The starting design is a 71-residue minibinder modelled against a UspA domain-containing protein from Alphaproteobacteria. All structures and binding outcomes here are predictions, with no affinity measurements behind them.

Target: MAPPETKLILCPINLRHAELDYSEYEEAVAMAKRRGARLILMTVSPEFERNLNIRDVDGYWKEEMAKFLKSHPAEGVELETVVRKGSTHREIVRLAKERKVDVIVMKSANPKVQDYLLGTTASHVVAYAPCSVYVVRSYPHT

Starting design: PDYVFISADSPEELERLIEAAEARFRARGRPPPRPRLTGEEAARRAGLAPPLVSANPGRVPALVPADPDLQ

Predicted starting complex, target first:
Amino acid sequence: MAPPETKLILCPINLRHAELDYSEYEEAVAMAKRRGARLILMTVSPEFERNLNIRDVDGYWKEEMAKFLKSHPAEGVELETVVRKGSTHREIVRLAKERKVDVIVMKSANPKVQDYLLGTTASHVVAYAPCSVYVVRSYPHT
Amino acid sequence: PDYVFISADSPEELERLIEAAEARFRARGRPPPRPRLTGEEAARRAGLAPPLVSANPGRVPALVPADPDLQ
């Protein structure tokens, strides 16, 4: 039986570092265009730090997401944004299950190790995700 | 170096995802490389220990080689 068509793509993004490298977002948008898929752009806020004011945390990251998208519009792609709080890899896997995501497109950055090694977050997502995972490495700049 | 690691639900989906990775080379007017490693070798080189790999027994891992045209 052939796998279902890719209709929903999940792209986790670290907004704290996205100004320098958003290659996973670019790949996710390109894939969504090619397949006529919808895209969820997701960020996960650390559970421990600055969790005293839920309204401020939610509003802050929603606003940061909106700023990113204004600078980097996903023309021609139906896009939804999601902000979650907690463990990054667990929240990615949880959302993929909840929304029946078909492909996760994410970045792995490991500047200390050559070539092929995934980082901790990517390794856990690959191991436990309910769907295909497409992992992009950062392209370093001089 | 630049590369893509893929954990695909099936061989058919793997081919679709490899085609997506290869599109980056075609956009630059270069022939796309074939994946260098697939299966257990790709997972091992990516640092996925056997317990983590066995959590997804139906998945097909692959590594697409580094893009030599990254200047």

The binder's first strand pairs with a target strand, with Y3, F5 and S7 making backbone hydrogen bonds to target R137, V135 and V133, respectively. On one side of this pairing, the binder's first helix lies against target E27, M31, R35 and Y134. On the other, binder F5, A46 and L48 gather around target L118, while binder Y3, R45 and L63 meet target Y116. Swaps always refer to binder residues.

## Variant 1: R24E

R24E is predicted to diminish binding sharply, and the variant has no reliable pose. Binder R24, in the first helix, rests against target E27. A glutamate here would bring two negative charges together, so repulsion is the likely cause.

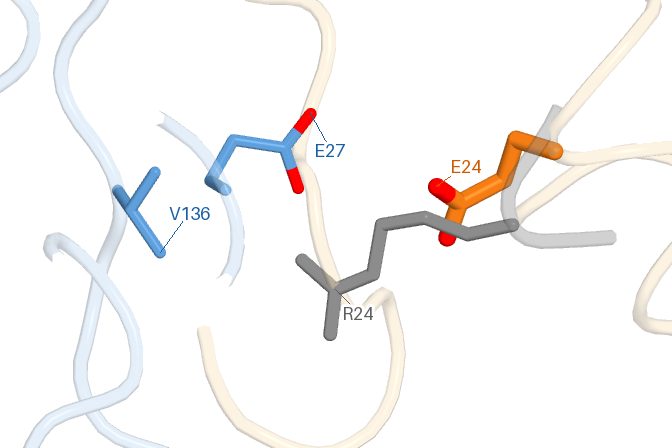
R24E near target E27 and V136, laid onto the earlier pose, with the old side chain gray, the new one orange and target residues blue. Here and below, any dashes link polar atoms that lie close in one sampled model; the description keeps to bonds found in a majority of the models.

## Variant 2: F5V and R36N

With F5V and R36N, the modelled interaction gets much weaker and no dependable pose emerges. Binder F5 reaches from the paired strand to target L118, V126 and V135, a hydrophobic patch that valine is probably too short to fill. Binder R36, in a loop, has no stable target contact, which makes F5V the likelier culprit, though it is not tested alone.

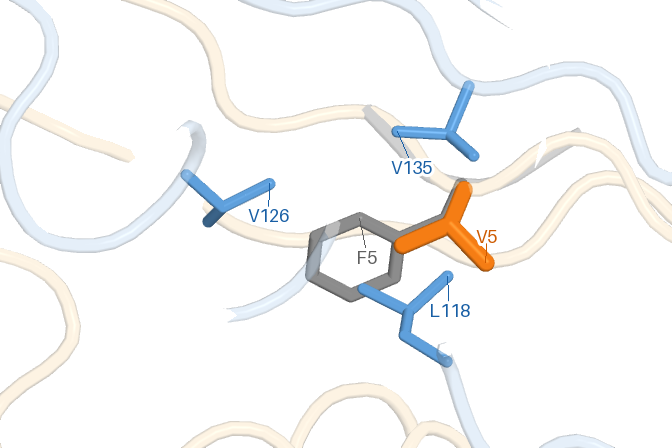
F5V with target L118, V126 and V135.

## Variant 3: Y3R and A20K

The pair Y3R and A20K is expected to hurt badly, leaving the binder's placement uncertain. Binder Y3 lies against target Y116 and R137 and hydrogen bonds to the backbone of target Y116 and L117. Binder A20, in the first helix, only grazes target R34 and Y134. Both swaps put a positive charge near a target arginine, and one also removes a well-seated ring, so either could be responsible.

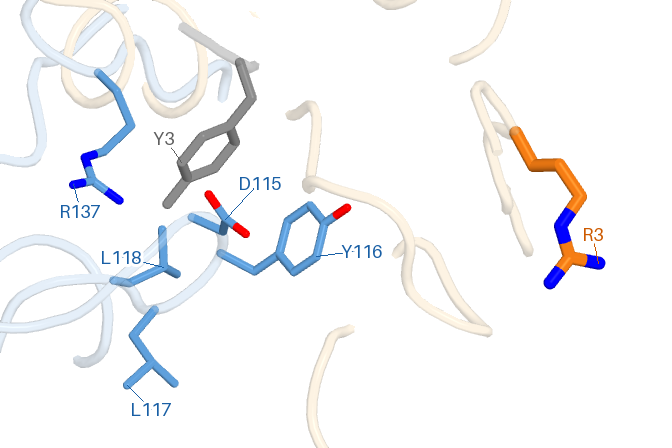
Y3R laid onto the earlier pose, with target D115, Y116, L117, L118 and R137.

## Variant 4: S7A and A20F

Together, S7A and A20F are predicted to stabilize the complex. Binder A7 keeps the serine's backbone pairing with target V133. The visible change is at binder position 20, where phenylalanine spreads across target A30, M31, R34 and Y134, a surface that alanine hardly reaches. Nearby, binder R28 gains a salt bridge to target E27, while binder A21 loses a hydrogen bond to target Y134. Burial of the new ring plausibly drives the gain, although the swaps are not separated. Both are carried forward.

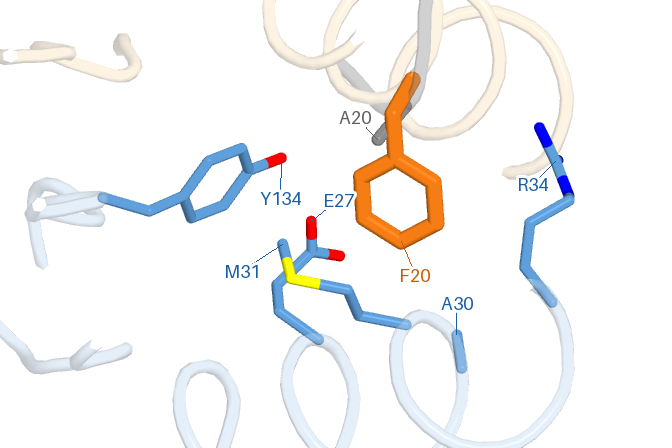
A20F with target E27, A30, M31, R34 and Y134.

## Variant 5: V4L and A21F

After V4L and A21F, predicted binding is greatly reduced. Binder positions 4 and 21, on the strand and the helix, touch target Y134 both before and after, and binder Y3 loses its hydrogen bond to the backbone of target L117. These contacts hardly account for so large a drop. Two bigger side chains may crowd the space around the target's tyrosine.

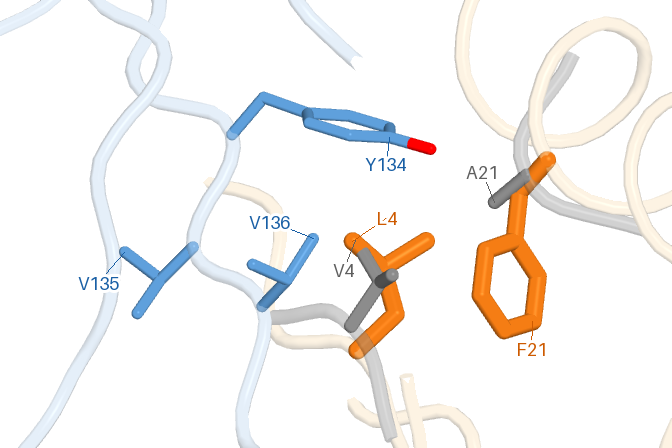
V4L and A21F with target Y134, V135 and V136.

## Variant 6: N56Q

N56Q leaves predicted binding essentially unchanged. In the best design so far, binder N56 sits in a loop with no lasting target contact, and the longer glutamine merely brushes target A127, Y128 and A129. Binder L70 also slips off target Y116. The swap is not kept.

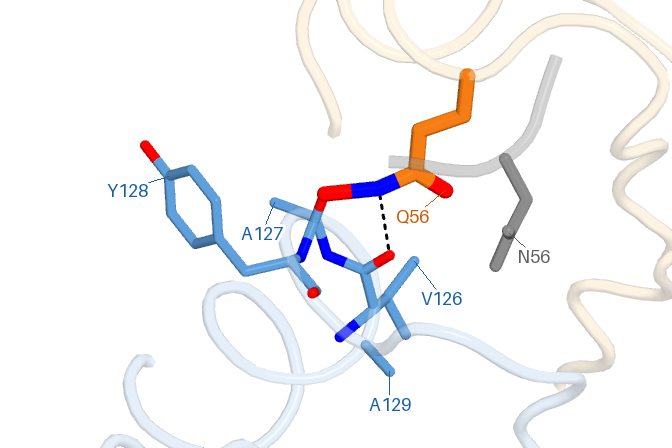
N56Q with target V126, A127, Y128 and A129, the old binder laid onto the new pose.

## Variant 7: P1L and E13D

Combining P1L with E13D is predicted to destabilize the complex. At the binder's N terminus, leucine settles on target E27 and V136, where proline only skims target R137. In the first helix, binder E13 forms a salt bridge with target R35, whereas the shorter D13 hydrogen bonds to target S132. Binder Y3 also loses contact with target L118. The losses may outweigh the new packing, but neither swap can be singled out.

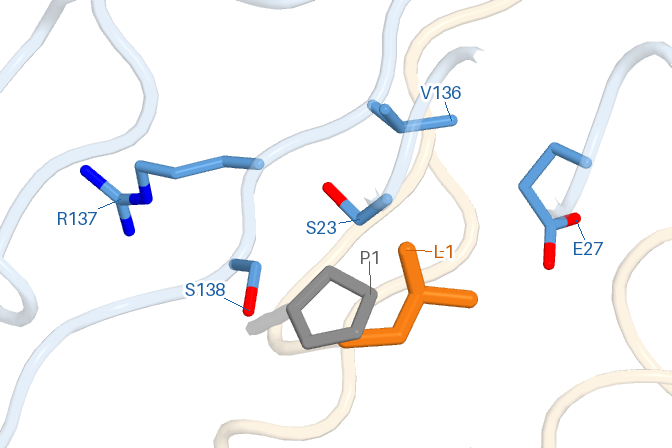
P1L with target S23, E27, V136, R137 and S138.

## Variant 8: N56R and P61Y

N56R and P61Y together are predicted to boost binding. Unlike the asparagine, binder R56 reaches the target, lying against P130 and hydrogen bonding to the backbone of A129 and P130. Arginine's length and hydrogen bond donors suit exposed loop carbonyls, which may be why glutamine achieves little here. Binder Y61, on the second strand, just touches target V126, where proline has no steady contact.

Binder L52 and A55 also gain packing in the target's S123 to Y128 stretch, while binder D9 loses its contacts with target C131 and S132, and binder E13 its salt bridge. Credit belongs to the pair, and both swaps are kept.

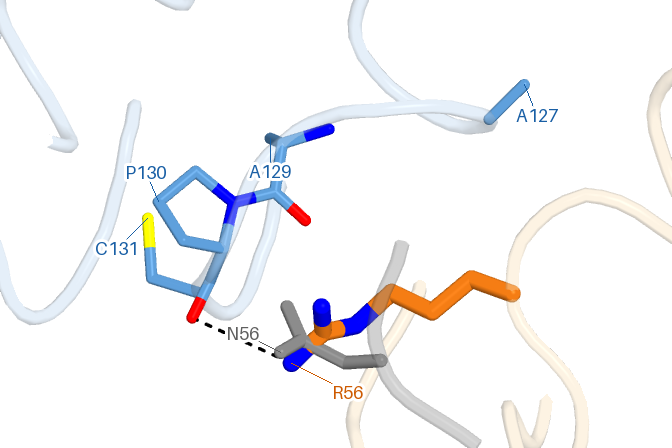
N56R with target A127, A129, P130 and C131, the old binder laid onto the new pose.

## Variant 9: L17Q and Q71L

With L17Q and Q71L, the modelled interaction stays about the same. Binder position 17, in the first helix, trades hydrophobic contact with target M31 for a hydrogen bond to target R35, perhaps an even exchange. Position 71, the binder's C terminus, stays free of the target either way. Neither swap is retained.

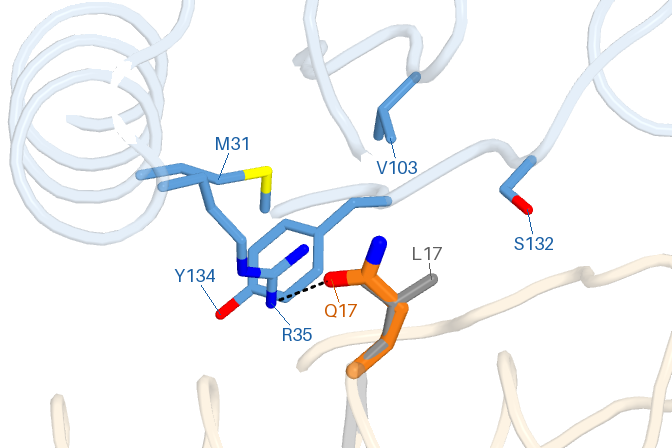
L17Q with target M31, R35, V103, S132 and Y134.

## Variant 10: A7P

A7P is expected to hurt severely, and no trustworthy pose remains. Binder A7 pairs with target V133 through its backbone. Proline has no amide hydrogen to donate and fits poorly within a paired strand, so it probably breaks this end of the shared sheet.

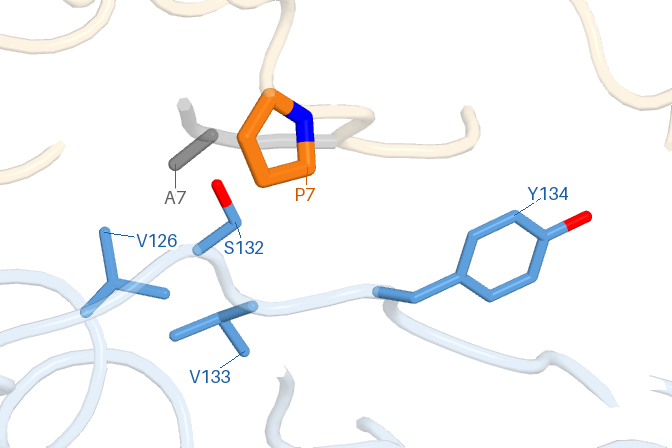
A7P with target V126, S132, V133 and Y134.

## Variant 11: A21S and D67E

Predicted binding is about unchanged by A21S and D67E. Serine at binder position 21 sits against target Y134 as alanine does, consistent with a site that suits small side chains. In the binder's tail, D67 has only a glancing contact with target Y116, which E67 lacks, and binder P65 also leaves that tyrosine. The swaps are set aside.

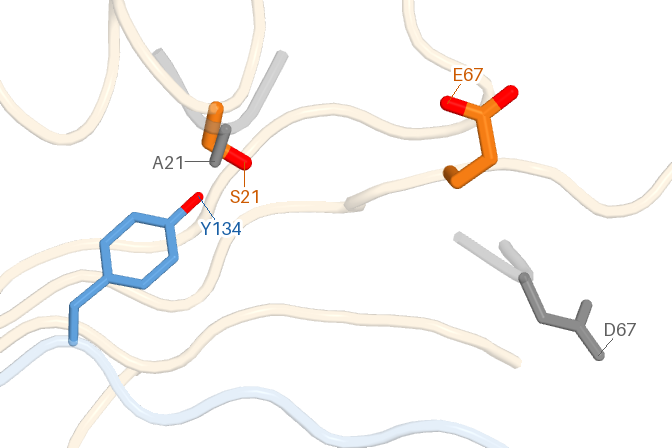
A21S and D67E, with target Y134 drawn.

## Variant 12: R16E and L70E

R16E with L70E is expected neither to help nor to hurt appreciably. In the first helix, binder R16 sits close to the like-charged target R35, and glutamate turns that into a salt bridge. In the tail, binder E70 gives up the leucine's packing on target Y116. The effects may cancel, or both may be small. The best design so far stands.

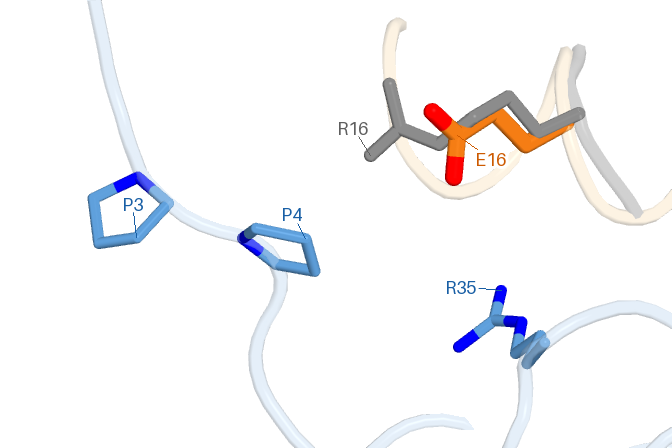
R16E with target P3, P4 and R35.

## Variant 13: A7P and S54A

When A7P is joined by S54A, the modelled interaction gets far weaker, again without a credible pose. Binder S54, in the third helix, has no regular target contact. Proline alone gives the same result, so disrupted pairing with target V133 is probably explanation enough.

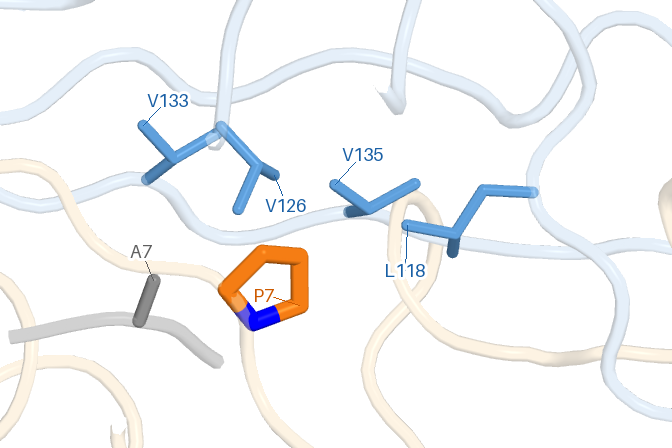
A7P laid onto the earlier pose, with target L118, V126, V133 and V135.

## Variant 14: Y3Q and Y61G

Y3Q and Y61G are predicted to diminish binding. Binder Q3 keeps the backbone pairing with target R137 but loses the tyrosine's packing on target Y116 and R137 and its hydrogen bonds to the backbone of target Y116 and L117. Binder G61 gives up a faint contact with target V126 and may loosen the second strand. Losing the ring at position 3 would fit both this result and that of Y3R, though each comes with a second swap.

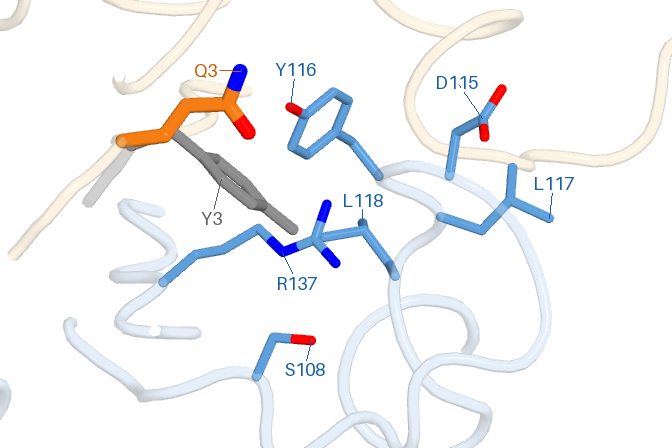
Y3Q with target S108, D115, Y116, L117, L118 and R137.

## Variant 15: P1L and A7L

With P1L and A7L, predicted binding is reduced. Binder L1 rests on target V136, which the proline does not, and binder L7 adds packing on target V126 and V133 while keeping the backbone pairing. Binder L52 and A55, however, lose contacts with the target's S123 to Y128 stretch. Bulk at position 7 may nudge that region away, but P1L also appears in an earlier weakened variant, so the cause is unresolved.

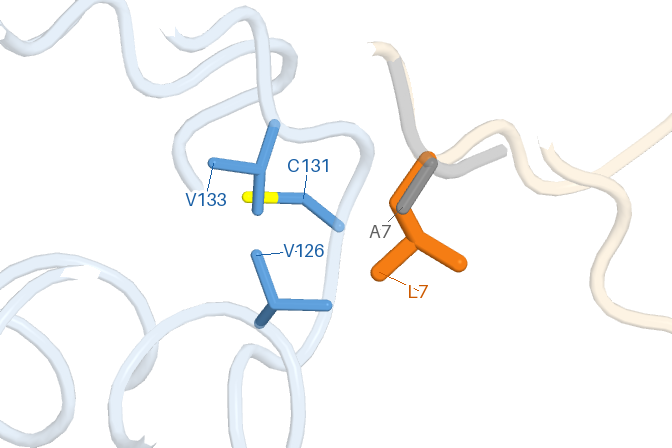
A7L with target V126, C131 and V133.

## Variant 16: P51E

P51E is predicted to stabilize the complex. Neither residue makes steady target contact from this position in the binder's third helix. Elsewhere, binder R56 gains a hydrogen bond to the backbone of target A127 and binder L70 meets target Q114, while binder L52 and A55 lose some packing. The effect seems indirect, perhaps a shift in the helix, and the contacts do not clearly explain it. The swap is carried forward.

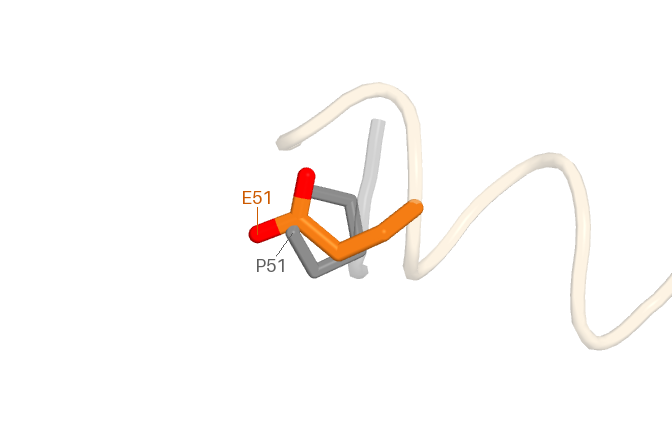
P51E, with no target residue near enough to be drawn.

## Variant 17: A7K and A23L

The modelled interaction gets weaker with A7K and A23L. Binder K7 keeps its strand pairing, lies against target V126 and hydrogen bonds to the backbone of target V126, A129 and C131. Meanwhile, binder R56 and R59 lose their bonds to target A129 and V126, respectively, so the lysine may simply compete with the arginines. Binder position 23, in the first helix, only grazes target R34 before and after, and binder R28 loses a salt bridge to target E26. Neither swap is kept.

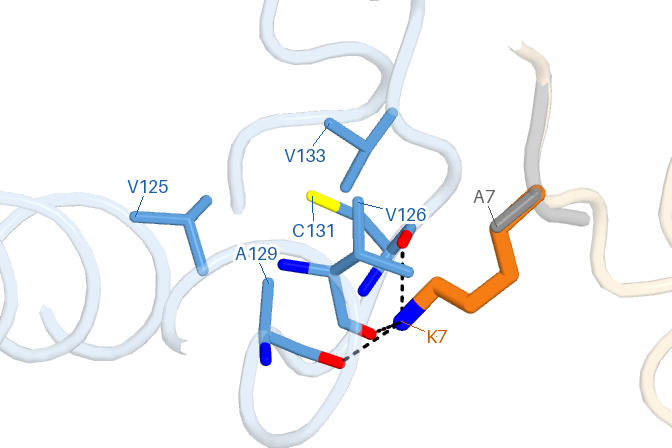
A7K with target V125, V126, A129, C131 and V133.

## The final design and what the target favors

The best design overall is variant 16, which carries S7A, A20F, P51E, N56R and P61Y. Its predicted binding is greatly improved over the start, and its interface is modelled with confidence.

Final design: PDYVFIAADSPEELERLIEFAEARFRARGRPPPRPRLTGEEAARRAGLAPELVSARPGRVYALVPADPDLQ

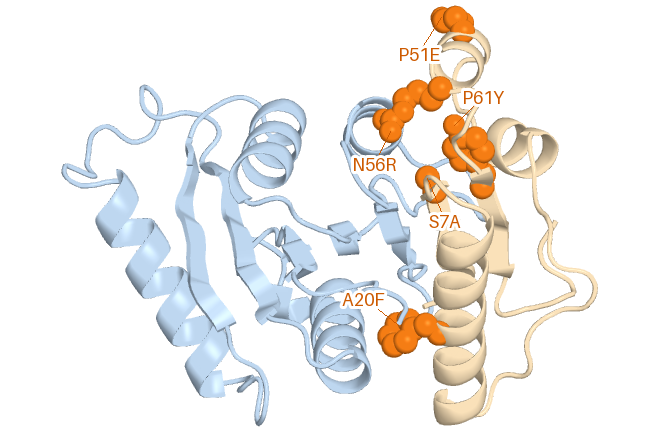
The final complex, with the target pale blue, the binder pale orange and side chains that differ from the start as orange spheres.

The predictions favor an unbroken binder strand paired with target V133, V135 and R137. Along it, they favor tyrosine at binder position 3 against target Y116, a large hydrophobe at 5 against target L118 and V126, and a small residue at 7. Proline at 7 is strongly disfavored, and leucine and lysine there appear only in weaker variants despite their extra contacts.

On the binder's first helix, the favored pattern is an aromatic ring at 20 over target A30, M31, R34 and Y134, with arginines at 24 and 28 facing the acidic patch of target E26 and E27. Glutamate at 24 is best avoided, as is enlarging binder positions 4 and 21 together around target Y134.

Across the strand, the favored design covers target L118 with binder A46 and L48, and offers the long donor side chains of binder R56 and R59 to the target backbone from V126 to C131. It also has tyrosine at 61 and glutamate at 51, whose roles are less clear. Binder positions 16 and 17 and the C-terminal tail appear more forgiving.